The target was a bacterial TY-Chap central domain-containing protein.

Target sequence: MPKFQILKEGVNEAIIASTNQNIEHYLSQLFDEYEIVKVDDIYSFSFGTVTVCIRVVPWHSEDALVSVFSYLAENVTVSEEFAKELLHLNATIPFGSFGLSFDSVVFTYSLPASNLDFSEFSAAVQTVAYIADEYDEMVKEKGGIVTL

Starting minibinder sequence: QMKEVKNPREAAVWVETQEQAARNGEGVDLDLVRRARRALRIVLAIRLEEAIENGEPEETIRFYADLLARMRRPQ

All structures and binding effects described here were predicted by computation, not measured in a laboratory.

## Candidate 1: A39F

Binder Ala39, in helix 2, only grazed target Val37 and Ser44. Looking at A39F, the predicted binding verdict was unfavorable, and the starting design remained the parent. The ring packed against target Val37, Val39, Ile42, Ser44 and Cys53, but binder Arg35 lost its hydrogen bond to the target's Tyr34 backbone. The added bulk may have shifted the helix.

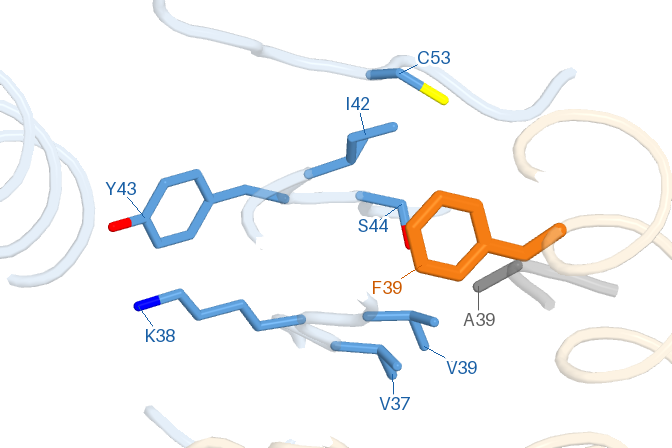
A39F near target Val37, Val39, Ile42 and Ser44, with the old side chain gray, the new one orange and target residues blue. Here and below, any dashes link polar atoms that lie close in one sampled model; the text goes by what most predictions agree on, which may be fewer bonds.

## Candidate 2: R47E

Binder Arg47, in helix 2, formed a salt bridge with target Asp40 and hydrogen-bonded to its backbone, while lying near target Arg55. R47E went down as a predicted regression from the parent. Both bonds disappeared, and the glutamate probably repelled Asp40.

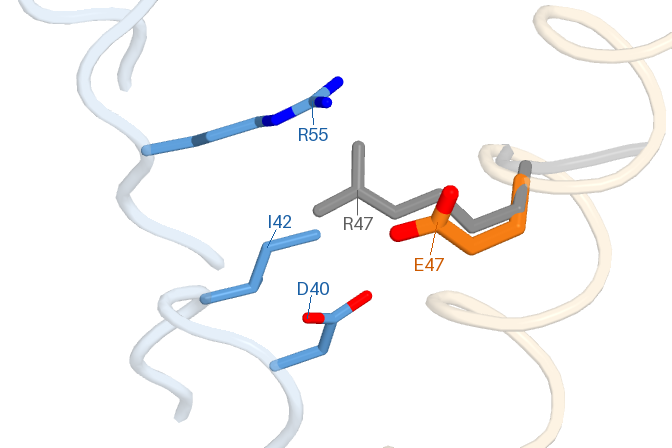
R47E beside target Asp40, Ile42 and Arg55.

## Candidate 3: M2I/K3V

Binder Met2, in the N-terminal loop, rested on target Glu24, Ile36 and Tyr43, while Lys3, in the binder's strand, paired backbones with target Ile36 and Lys38. What happened to modelled binding with M2I/K3V was that it stayed put, so the parent was kept. Those contacts survived, and Val3 added packing against target Tyr34. Backbone pairing can accommodate different side chains, which may explain the tolerance.

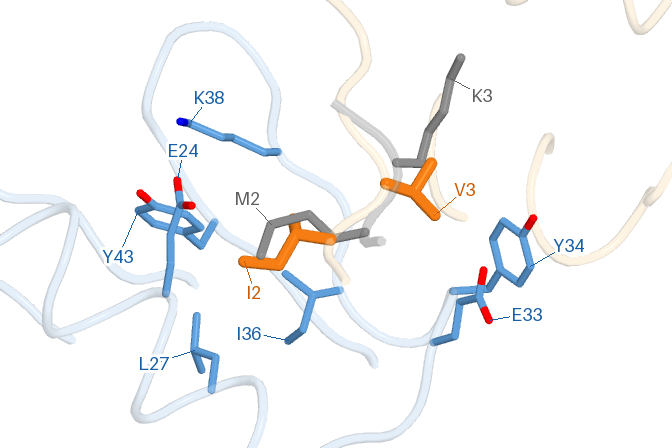
M2I/K3V with target Glu24, Tyr34, Ile36, Lys38 and Tyr43.

## Candidate 4: K6R/A39R

Binder Lys6, in a loop, scarcely reached target Asp40, and Ala39 brushed target Val37 and Ser44. On evaluation, K6R/A39R was predicted to bind far more weakly than the parent. Arg6 stayed peripheral, while Arg39 packed against Val37 and hydrogen-bonded to Ser44. Elsewhere, the salt bridge to target Lys38 and hydrogen bonds to the target's Tyr34 and Asp40 backbones were lost. A long, charged residue may fit poorly at position 39, though neither mutation was tested alone.

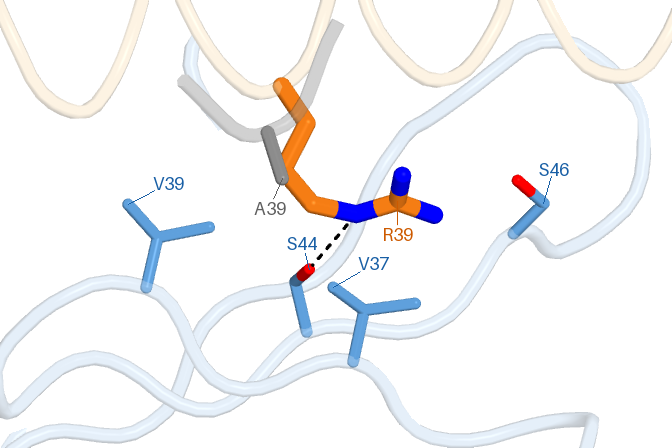
A39R among target Val37, Val39, Ser44 and Ser46.

## Candidate 5: R47E/E50D

In binder helix 2, Arg47 and Glu50 formed salt bridges with target Asp40 and Arg55, respectively. For R47E/E50D, the computed verdict was strongly unfavorable. Glu47 again faced a like charge, while Asp50 kept its bridge. The drop exceeded that of R47E alone, suggesting that the shorter acid added a cost here that the contacts did not explain.

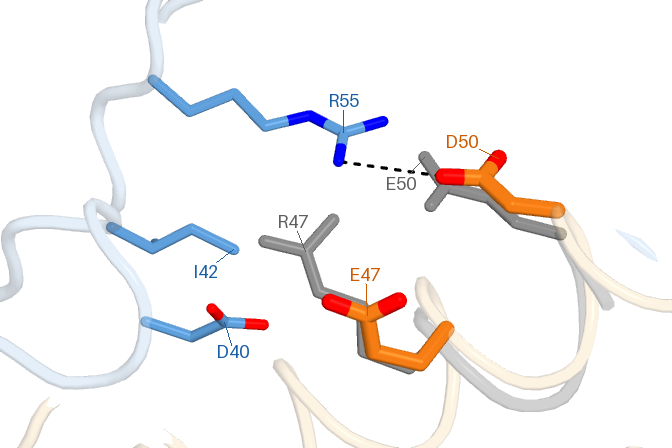
R47E/E50D near target Asp40, Ile42 and Arg55.

## Candidate 6: P8V

Binder Pro8, in helix 1, lay against target Asp40. P8V registered no predicted change from the parent and was set aside. Valine kept that contact. New packing, including binder Ala11 on target Val39, may have offset a lost salt bridge and backbone hydrogen bond to target Lys38.

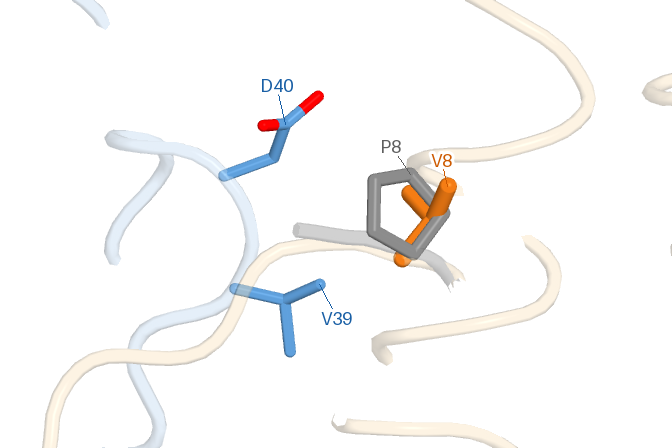
P8V beside target Val39 and Asp40.

## Candidate 7: M2I/A36V

Binder Met2 contacted target Glu24, Ile36 and Tyr43, while Ala36, in helix 2, just reached target Val37. With M2I/A36V, predicted binding went up, and this candidate became the parent. Ile2 kept methionine's partners, Val36 packed against Val37, and binder Gln1 gained backbone pairing with target Tyr34. Since M2I had been part of a neutral pair, better hydrophobic filling by Val36 was plausible, but no candidate isolated it.

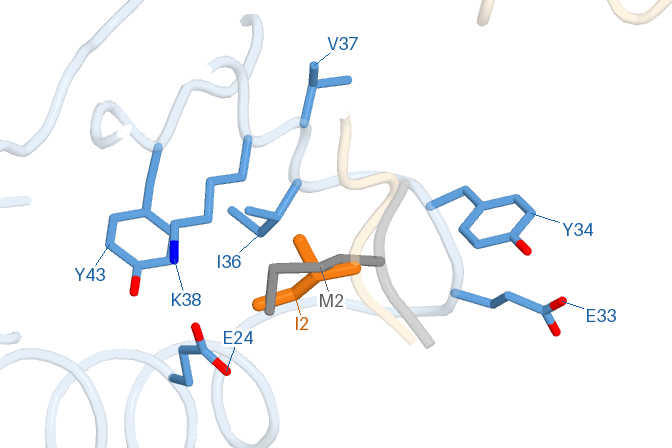
M2I among target Glu24, Ile36 and Tyr43.

## Candidate 8: A39F

In the new parent, binder Ala39 lightly touched target Val37, Val39 and Ser44. Looking at A39F here, the predicted verdict was neutral, and alanine stayed. The ring contacted those residues and target Lys38, Ile42, Thr51 and Cys53, but binder Gln1 lost its backbone pairing and Ile2 some packing. Local gains again seemed to be paid for elsewhere.

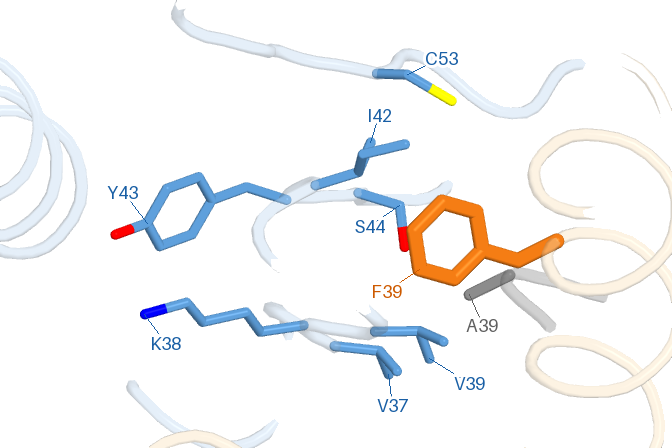
A39F with target Val37, Val39, Ile42, Ser44 and Cys53.

## Candidate 9: K3L/E53A

Besides pairing backbones, binder Lys3 now leaned on target Tyr34 and Val37, while Glu53, in helix 2, touched target Phe102. K3L/E53A brought no computed change from the parent and was not adopted. Leu3 kept the pairing and Tyr34 but lost Val37, and Ala53 made no lasting contact. Neither original side chain appeared essential.

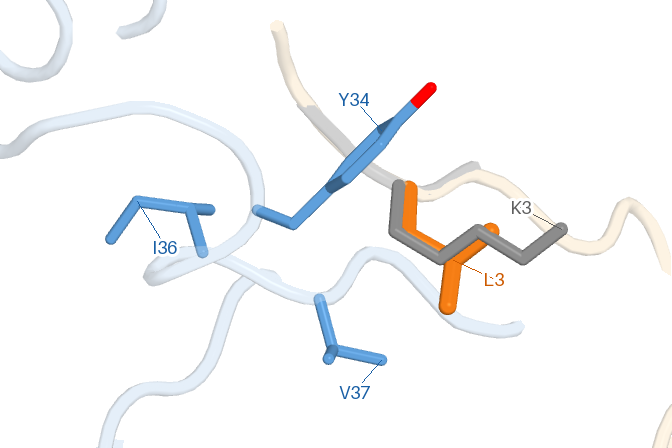
K3L beside target Tyr34, Ile36 and Val37.

## Candidate 10: L32F

Binder Leu32, in helix 2, sat against target Tyr34. What happened to predicted binding with L32F was that it went down. Phenylalanine reached both Tyr34 and target Val37, while binder Lys3 lost its contact with Val37. The ring may have crowded an already occupied patch.

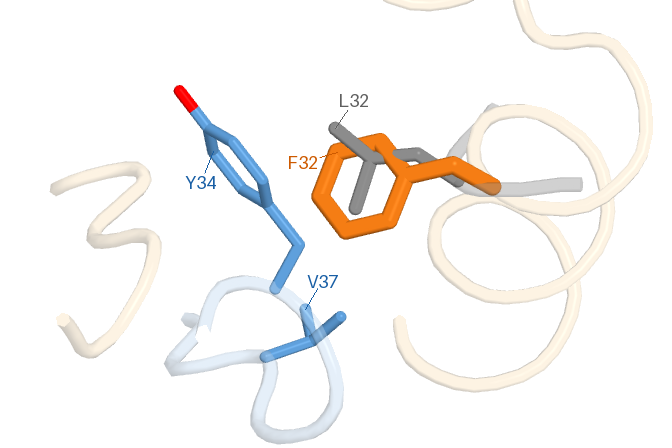
L32F near target Tyr34 and Val37.

## Candidate 11: K3L

This mutation changed only binder Lys3, whose side chain lay on target Tyr34 and Val37. Evaluated alone, K3L was expected to bind as strongly as the parent, and lysine stayed. Leucine again gave up Val37 but retained Tyr34 and the backbone pairing, suggesting that the main chain mattered most here.

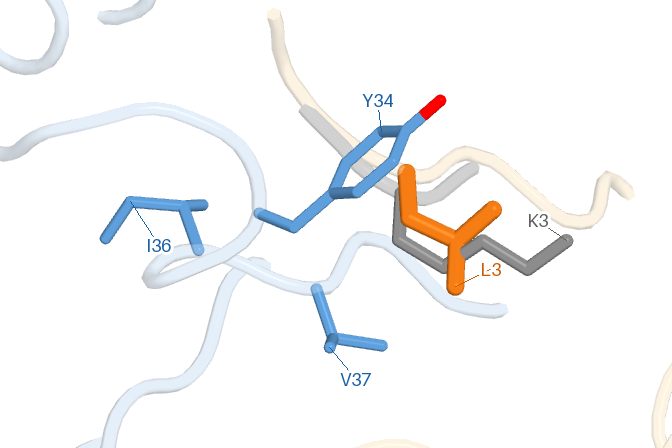
K3L with target Tyr34, Ile36 and Val37.

## Candidate 12: E49D

Binder Glu49, in helix 2, hydrogen-bonded to target Ser101 and packed against it and Phe102. For E49D, the modelled verdict was neutral, leaving the parent in place. Aspartate retained only Phe102. Either the lost bond contributed little, or a new one from binder Arg38 to the target's Leu148 backbone compensated.

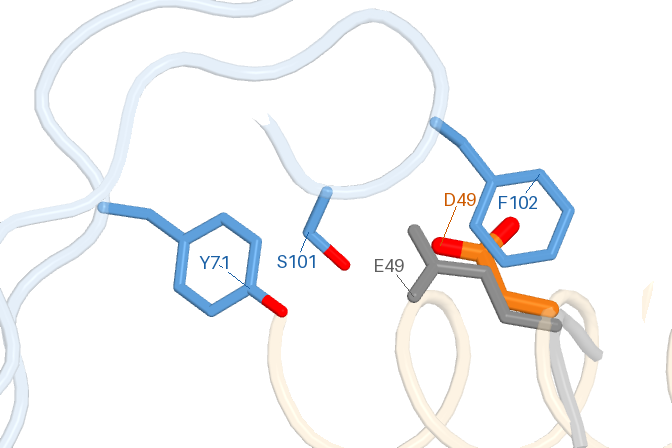
E49D near target Tyr71, Ser101 and Phe102.

## Candidate 13: I42V/I46V

In helix 2, binder Ile42 contacted target Thr51, Cys53 and Tyr71, and binder Ile46 met target Phe69 and Tyr71. I42V/I46V came out as a predicted regression from the parent. Both valines reached the aromatic residues, but binder positions 38 and 42 lost touch with Thr51. The smaller side chains probably filled this hydrophobic surface less well, though their separate effects were unknown.

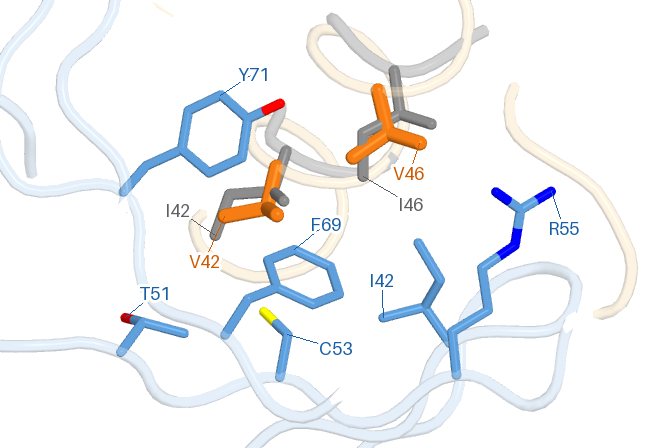
I42V/I46V against target Thr51, Cys53, Phe69 and Tyr71.

## Candidate 14: V5F

Val5, in the binder's strand, paired backbones with target Lys38 and Asp40. With V5F, computed binding went up, making this candidate the parent. Phenylalanine preserved the pairing and packed against target Val39, while binder Ala39 settled onto target Val37. The gain probably came from covering hydrophobic surface without disturbing the strand.

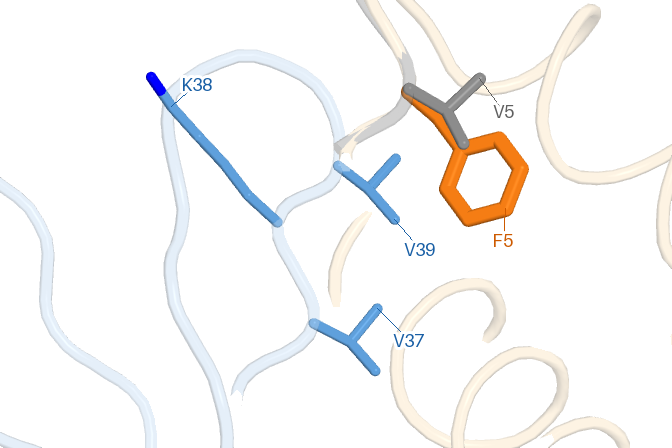
V5F beside target Val37, Lys38 and Val39.

## Candidate 15: Q1G

The binder's N-terminal Gln1 packed against target Tyr34 and paired with its backbone. On evaluation, Q1G was predicted to bind as well as the parent, which was retained. Glycine lost the packing but kept the pairing and added a backbone hydrogen bond to target Glu33, so the side chain seemed dispensable.

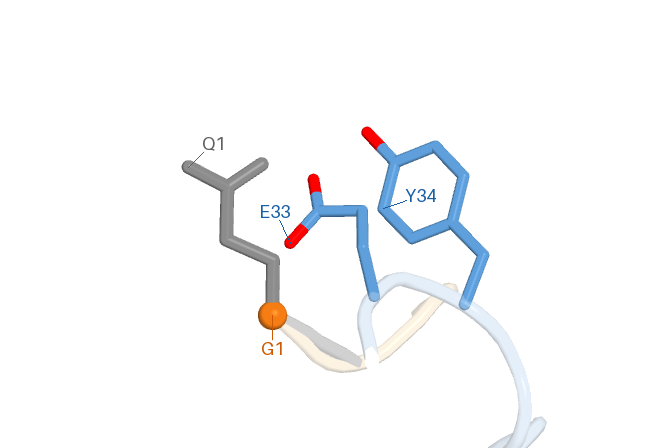
Q1G near target Glu33 and Tyr34.

## Candidate 16: E53L

Binder Glu53 rested on Phe102 in a target loop. Looking at E53L, the predicted verdict was neutral, and glutamate stayed. Leucine made the same contact. Together with the earlier alanine, this suggested that the position contributed little.

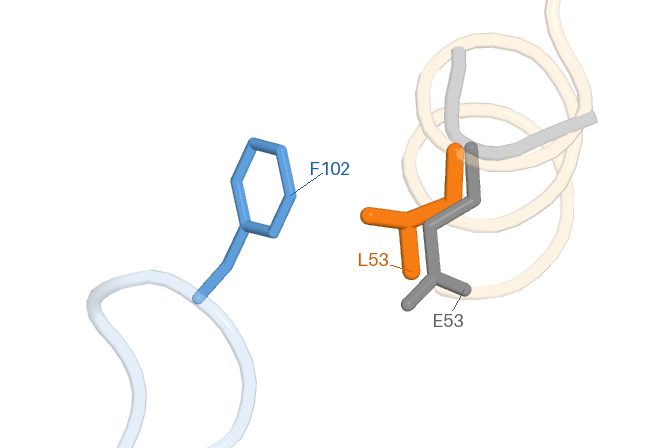
E53L beside target Phe102.

## The resulting design

The best design was candidate 14, carrying M2I/V5F/A36V. It was predicted to bind far better than the start, with a confidently modelled interface.

Final sequence: QIKEFKNPREAAVWVETQEQAARNGEGVDLDLVRRVRRALRIVLAIRLEEAIENGEPEETIRFYADLLARMRRPQ

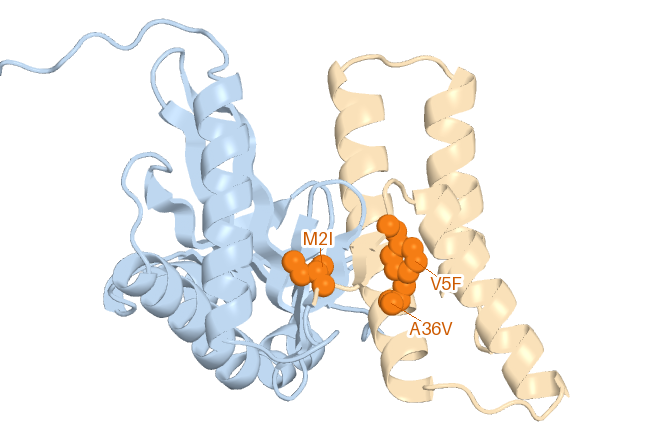
The final complex, with the target pale blue, the binder pale orange and the M2I/V5F/A36V side chains as orange spheres.

The predictions favored a binder that paired positions 3 and 5 with the backbone of target Ile36, Lys38 and Asp40 and covered the neighboring hydrophobic side chains. That meant an aromatic Phe5 on target Val39 and, introduced together, Val36 on target Val37 and Ile2 on target Ile36 and Tyr43. Along helix 2, they favored keeping the isoleucine pair at 42 and 46 against target Cys53, Phe69 and Tyr71, positive Arg47 beside target Asp40, and probably Glu50 opposite target Arg55.

Binder positions 1, 3, 8, 49 and 53 tolerated the substitutions tried without predicted benefit. The predictions argued against an acid at 47, phenylalanine at 32, and shortening both isoleucines. They also favored leaving position 39 small, since larger residues there added local contacts, cost others and never improved modelled binding.